# A nanobody against a PaaI family thioesterase

The target, a PaaI family thioesterase from Betaproteobacteria: MSARPSPAPARWRSTVPLYIHLGFQLDALDDGRSQVRLKFQPHLGNSRGEVHGGSVAAIVDAAMSQAVRSLVDKALGVATMTMNLTYLAPARGEIVCKGTVIKRGRSVMFAEAEVFGEDGELACRASASYRILPKTVYDGKP

The starting nanobody: QVQLVESGGGLVQAEGSLRLSCLVSGDIYNSIFMGWYRQAPGKQREFVARISRTGTTKYADSVRGRFTISKDNSKKTLYLQMGSLQPEDTAVYYCRLNFFNDYWGQGTQVTVSS

Here is the predicted structure of the unmutated complex.
């Protein structure tokens, strides 16, 4: 039996300053699927000490958009068109979000996500659509 | 590829004990949770116990106080210590890993005789 090498650390498909600012950690990214993690931080929490719904929305979009980006040429843009979240339970402690592309179109992709709290319970389920954009040169940018 | 291999099943007398093990061929550190499920003949698979990445445990009411779930990240192994076994605990026990994908083992038979 040949030894399986340790997996290389997962890398973001693109550098995103918001992920660095919020402290998102990428656990895995492969072939239209992602797993993103966020340690609890009080300034990302709500008044009850739970992860704020806006912080959950941010990791949901990160997980799904990166899953989409893993399927498209690096030269193309990916933009969120729609995103719907259902908050099923409080998100406590460290959260983990799994993103999955469920439909692969040329110009639009559809993805889903699940968010789990530190106890392993499903805290949020989401769906979204993403537009695949050609690279565009914009005149007049500063 | 992630594979889960259960062991430790067998035949045991009522009130006896068994310890199940589940060896994982992949990384379990970043799992969302790992757990044990069981299926008796003619019944649906049912939850037994799970443990989160941070060590938070949950048990089915039918096993609470008798079973203990634990894991050893360095050995990539999940355990189920089963005590005070009863004939109703007879089932095939399956290991589950929820990470990136949802992985299941092939199962190990536990038979409790009266």
């Amino acid at each position: 039996m040949s030894a399986r090498p340790s997996p290389a650390p997962a890398r973001w498909r693109s550098t995103v300053p918001l992920y660095i600012h919020l402290g998102f950690q990428l656990d895995a990214l492969d072939d239209g699927r992602s797993q993103v993690r966020l340690k609890f931080q009080p300034h990302l929490g709500n008044s009850r000490g739970e992860v704020h719904g806006g912080s959950v929305a941010a990791i949901v979009d990160a997980a799904m958009s990166q899953a989409v980006r893993s399927l498209v040429d690096k030269a193309l843009g990916v933009a969120t068109m729609t995103m719907n979240l259902t908050y099923l339970a409080p998100a406590r402690g460290e959260i983990v979000c799994k993103g999955t592309v469920i439909k692969r179109g040329r110009s639009v992709m559809f993805a889903e996500a699940e968010v789990f709290g530190e106890d392993g319970e499903l805290a949020c389920r989401a769906s979204a659509s993403y537009r695949i954009l050609p690279k565009t040169v914009y005149d007049g940018k500063p | 590829q992630v594979q889960l291999v259960e062991s430790g099943g067998g035949l045991v007398q009522a009130e006896g004990s068994l310890r199940l093990s589940c060896l994982v061929s992949g990384d379990i550190y970043n799992s969302i949770f790992m757990g044990w499920y069981r299926q008796a003949p003619g019944k649906q698979r049912e939850f037994v116990a799970r443990i989160s990445r941070t060590g938070t445990t949950k048990y089915a009411d039918s096993v609470r106080g008798r079973f203990t779930i634990s894991k050893d990240n360095s050995k990539k192994t999940l355990y189920l210590q089963m005590g005070s076994l009863q004939p109703e605990d007879t089932a095939v026990y399956y290991c589950r890993l929820n990470f990136f994908n949802d992985y299941w083992g092939q199962g190990t038979q536990v038979t409790v005789s009266s």

The site spans a face of the target's strands, including Q35, R37, V96, K98 and F116, and an acidic loop, E118 to E121. Numbering runs sequentially along each chain rather than following an antibody scheme, and every mutation is in the binder. Nothing here is measured: structures and outcomes alike are computed.

## CDR2 and the acidic loop

Binder S52 hydrogen-bonds to target E118's backbone and, like binder T56, touches target D119, while binder R53 pairs with target E94 beside R37. Would S52R+R53H+T56R outcompete the starting design?

No, it is predicted to lose badly, and no reliable pose emerges. Arginines might seem suited to an acidic loop, but there may be too little room at 52.

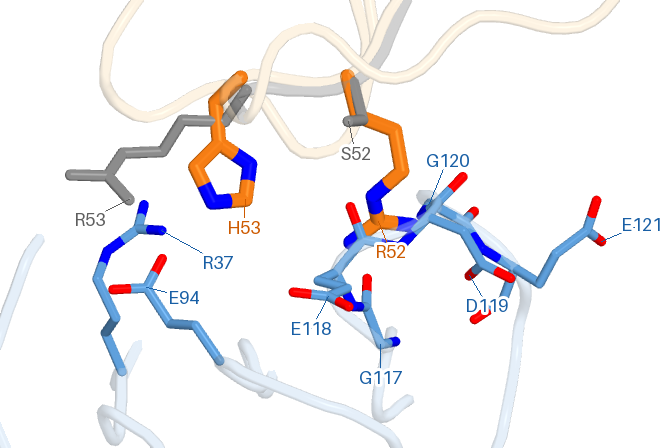
S52R and R53H laid onto the starting pose near target R37, E94 and E118, with old side chains gray, new ones orange and target residues blue. In every panel, a dashed line is a polar contact in that particular model; the text counts only contacts that most of the models share.

Binder R50 forms a salt bridge with target E121, near binder S52 and T56. Does R50I+S52F+T56I damage the interface?

Yes, predicted binding suffers severely, and the placement is uncertain. Losing the charge pair or crowding position 52 could each be responsible.

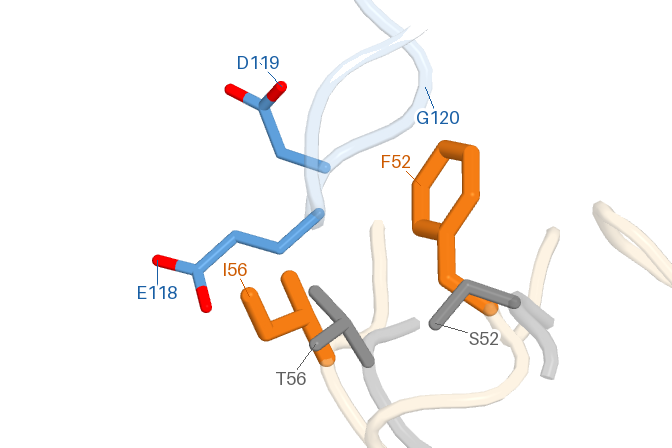
S52F and T56I beside target E118, D119 and G120.

## The strand face and its borders

Binder I32 in CDR1 rests on target V96, K98 and F116, and binder F99 in CDR3 on target Q35. Weaker or stronger: the binder with I32K+F99Y?

Much weaker in the prediction, with no dependable pose. A lysine on a greasy patch beside target K98 is a plausible cause, though the tyrosine is not tested separately.

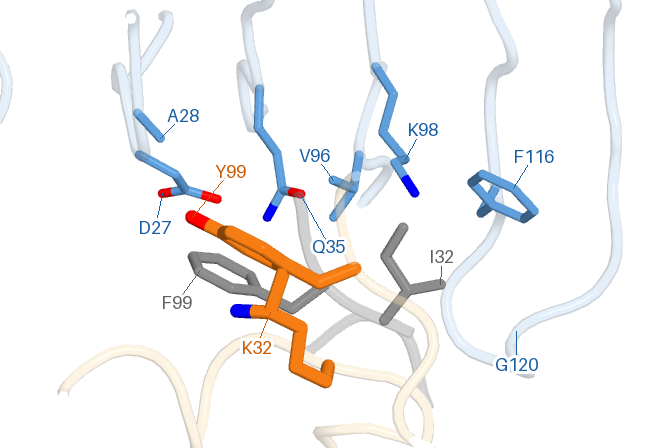
I32K and F99Y laid onto the starting pose near target Q35, V96, K98 and F116.

Does I32V, which shortens the side chain on that same patch, give better affinity?

No, predicted affinity is about equal, so the starting design stays. Valine loses target K98 but keeps V96 and F116, apparently the essential part, and binder F33 gains target G120.

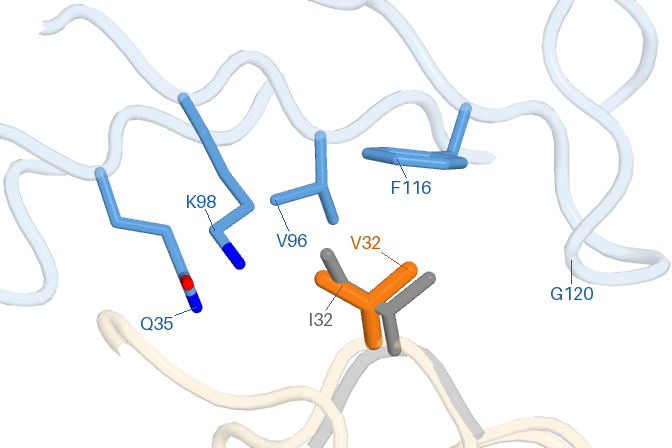
I32V beside target V96, K98 and F116.

Binder R53 pairs with target E94, binder T54 bonds to target E118's backbone, and binder N101 bonds to target R33. Would R53K+T54S+N101R raise or lower binding?

Raise it, by prediction, and this mutant becomes the current lead. K53 keeps the salt bridge and no longer presses on positive target R37, while S54 keeps its bond and packs against E118. R101 lies on target R33 despite their like charges. Reduced crowding may help, but no single mutation can be credited.

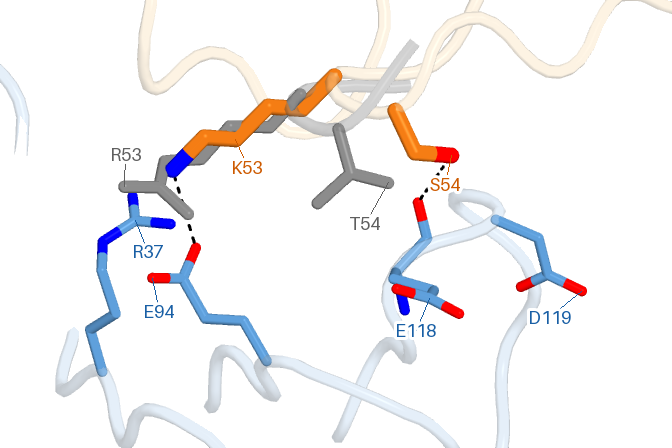
R53K and T54S near target R37, E94 and E118.

Binder N98 in CDR3 hydrogen-bonds to target K98. Would N98D outcompete the current lead?

No, it is predicted to lose. A salt bridge forms, but the pose shifts and binder N30 stops packing on target R37. Perhaps the new pair does not repay the cost of stripping water from a charge.

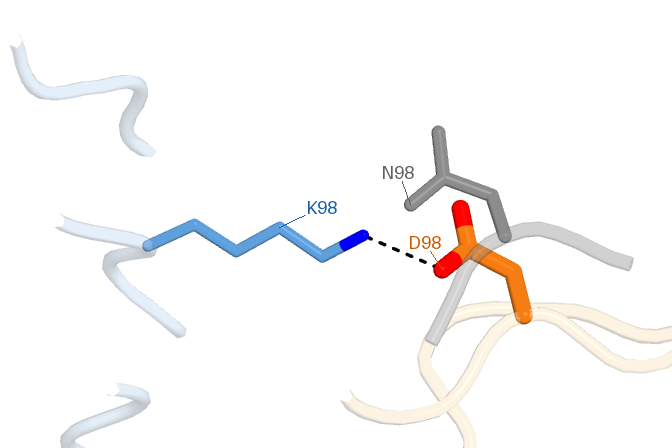
N98D beside target K98.

Binder N30 in CDR1 packs on target R37 and bonds to it through the backbone. Does N30Y harm the interface?

Yes, predicted binding suffers. Y30 makes backbone bonds to target Q35 and R37 but loses the packing, and binder F99 leaves target D27. The ring may fit awkwardly here.

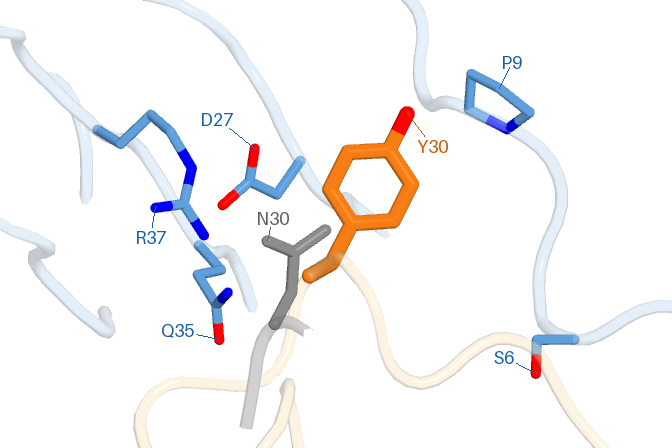
N30Y near target D27, Q35 and R37.

## The acidic loop and neighboring contacts

Binder S52 bonds to target E118's backbone and touches D119. Weaker or stronger: the binder with S52T?

Weaker, as modelled. T52 still touches D119, but both it and binder S54 lose their bonds to E118. The added methyl group may disturb a snug turn in this setting.

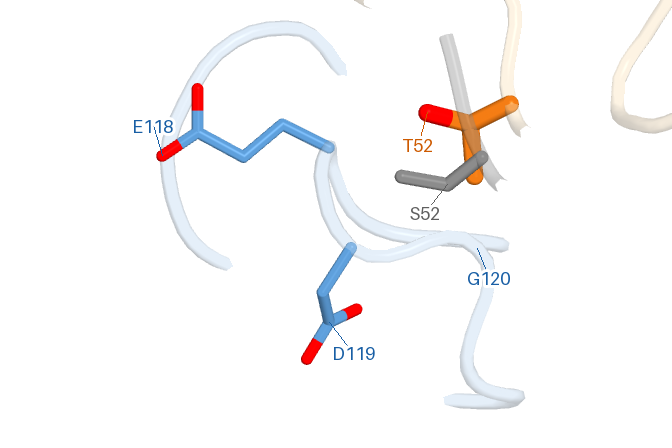
S52T beside target E118, D119 and G120.

With binder I32 on the greasy patch and S52 on the acidic loop, does I32V+S52T improve affinity?

No, predicted affinity is far poorer. T52 keeps its bond and V32 holds target V96 and F116, but the pose shifts. Binder S54 loses its bond and T56 leaves target D119, suggesting that small changes can together unseat CDR2.

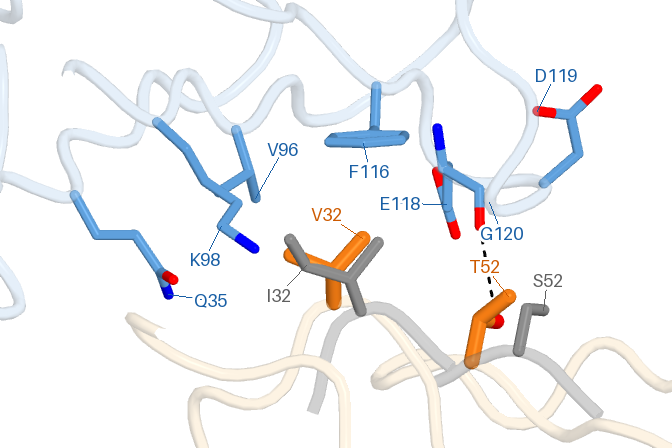
I32V and S52T near target V96, F116, E118 and D119.

Binder N98 bonds to target K98, and binder R101 lies against target R33. Would N98H+R101S raise or lower binding?

Lower it, the prediction says. H98 and S101 hydrogen-bond to those same partners, but the pose moves. Lost packing on R33 may outweigh the relief of charge repulsion, or histidine may fit poorly.

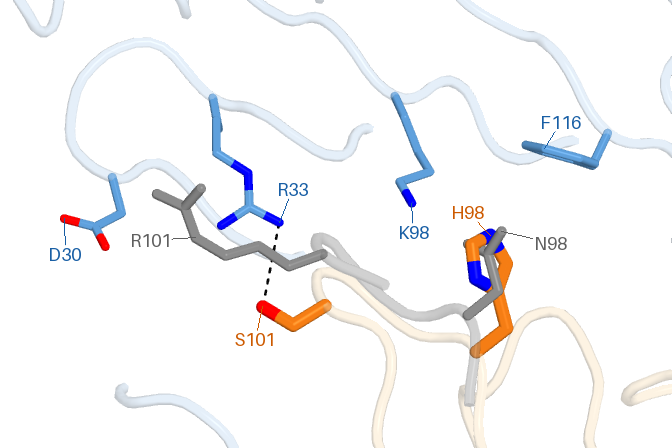
N98H and R101S near target R33 and K98.

Binder T56 touches target D119. Would T56I outcompete the current lead?

Yes, it is predicted to win, and it is carried forward. I56 packs on both target E118 and D119, probably against their nonpolar carbons. This suggests that it was not the culprit in the earlier triple mutant.

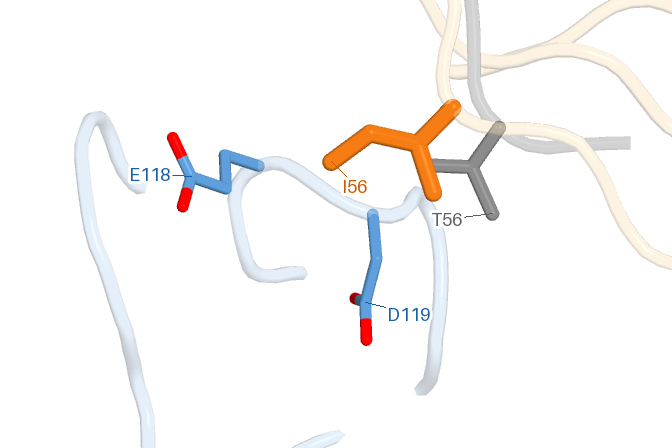
T56I beside target E118 and D119.

## CDR3, CDR1 and the strand edges

Binder N30 meets target R37, while binder F100 covers target A28 to D30, R33 and S34 and makes a backbone bond to Q35. Does N30Y+F100L damage the interface?

No, predicted binding holds level, and the current lead stays. Y30 now reaches target P7, Q25 and D27, while L100 gives up L29 and D30 but keeps the rest. Since N30Y lost ground earlier, its effect seems to depend on its surroundings.

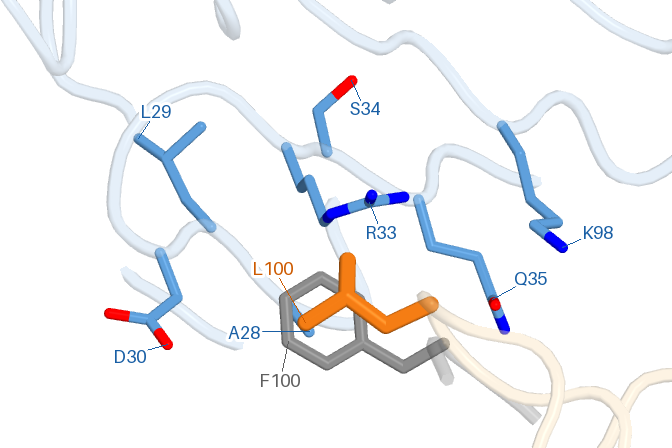
F100L near target A28, R33, S34 and Q35.

Binder S52 holds the acidic loop, and F100 sits by target A28 and S34. Weaker or stronger: the binder with S52T+F100L?

Stronger in the prediction, making this the current lead. T52 keeps the E118 bond, though binder S54 loses its own, and L100 keeps the Q35 bond. Binder Y29 gains target S6, and binder N30 regains target D27 and Q35. With I56 and L100 present, the binder may settle in a way that accommodates threonine, but neither new mutation is isolated here.

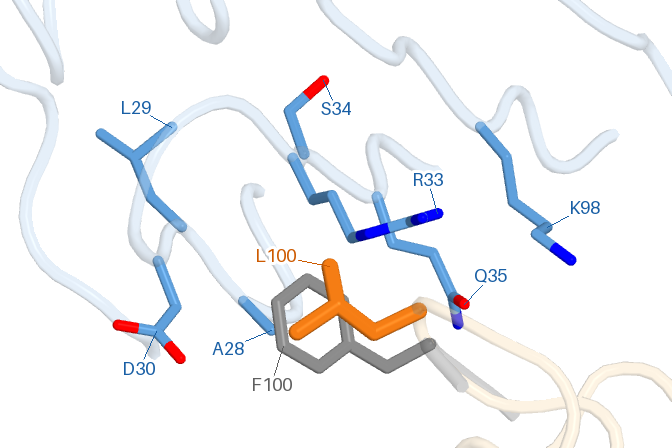
F100L beside target A28, D30, R33 and Q35.

Binder F99 packs on target A28 and Q35, and binder L100 bonds to Q35 through its backbone. Does F99E+L100P give better affinity?

No, predicted affinity collapses, leaving no credible pose. Proline lacks a backbone NH and glutamate replaces a packing ring with a charge, so either could be at fault.

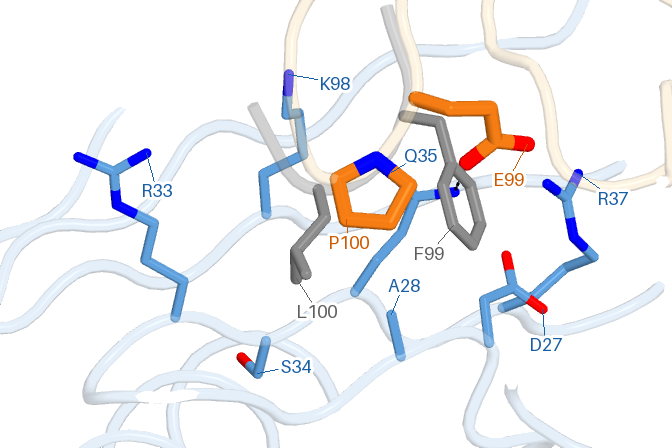
F99E and L100P near target D27, A28 and Q35.

Binder I32 now touches target Q35 as well as V96, K98 and F116. Would I32V raise or lower binding?

Neither; predicted binding is essentially unchanged, and isoleucine stays. Valine again keeps only V96 and F116, which appear to matter most.

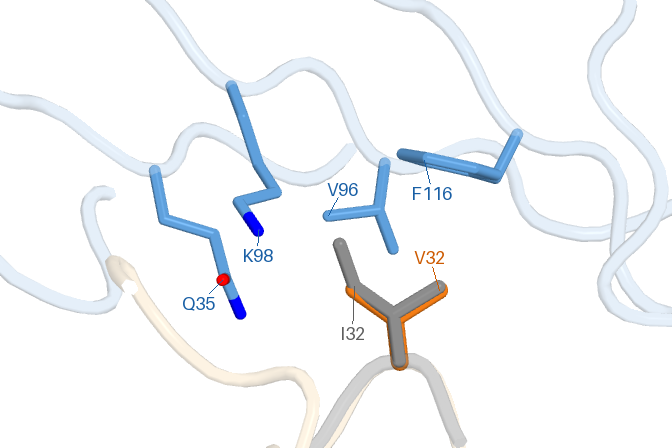
I32V near target Q35, V96 and F116.

Binder R101 lies against the like-charged target R33. Would R101F outcompete the current lead?

No, it is expected to lose. The ring packs on R33, but binder K53 loses its salt bridge to target E94, and binder N30 and S54 lose packing. The cost may lie in these distant changes.

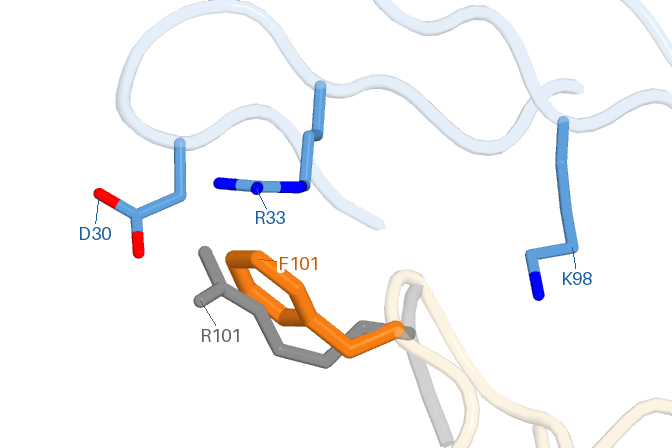
R101F near target D30, R33 and K98.

Binder S31 only grazes target R37, and binder K53 pairs with target E94. Does S31F+K53R hurt the interface?

Yes, modelled binding suffers. F31 adds almost no contact and R53 keeps the salt bridge, while binder N30 and S54 lose packing. The extra bulk may loosen the fit around R37.

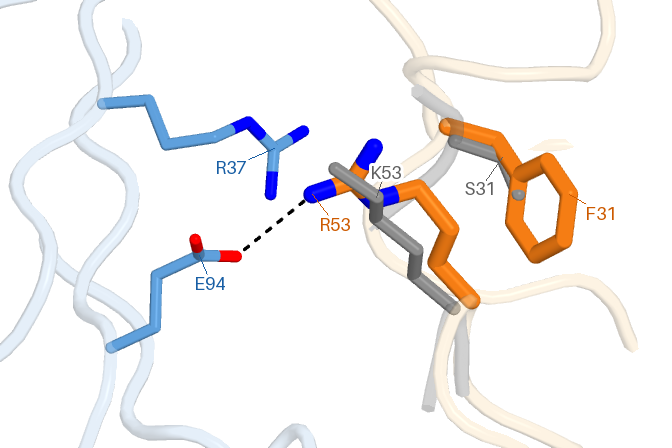
S31F and K53R near target R37 and E94.

## What the target wants

The best design carries S52T+R53K+T54S+T56I+F100L+N101R and is predicted to bind far better than the start, in a confidently modelled pose: QVQLVESGGGLVQAEGSLRLSCLVSGDIYNSIFMGWYRQAPGKQREFVARITKSGITKYADSVRGRFTISKDNSKKTLYLQMGSLQPEDTAVYYCRLNFLRDYWGQGTQVTVSS

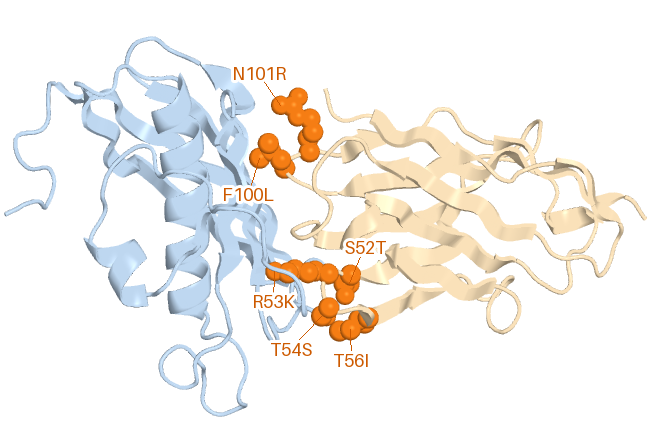
The whole final complex, with the target pale blue, the binder pale orange and side chains that differ from the start as orange spheres.

At the acidic loop, the predictions favor a small hydroxyl side chain at binder 52, with threonine helpful only in some combinations, and isoleucine at 56. The best design also keeps binder R50 and K58 paired with target E121, and binder K53 with target E94.

On the strands, they favor a branched hydrophobic residue at binder 32 over target V96 and F116, neutral asparagine at 98, and hydrophobic residues at 99 and 100. Backbone bonds from binder 30 and 100 hold target Q35 and R37, and arginine at binder 101 suits this site despite facing target R33.

Aspartate at 98 and phenylalanine at 101 are best avoided. So, on the weaker evidence of combined mutations, are bulk at 31 or 52, charge at 32 or 99, and proline at 100.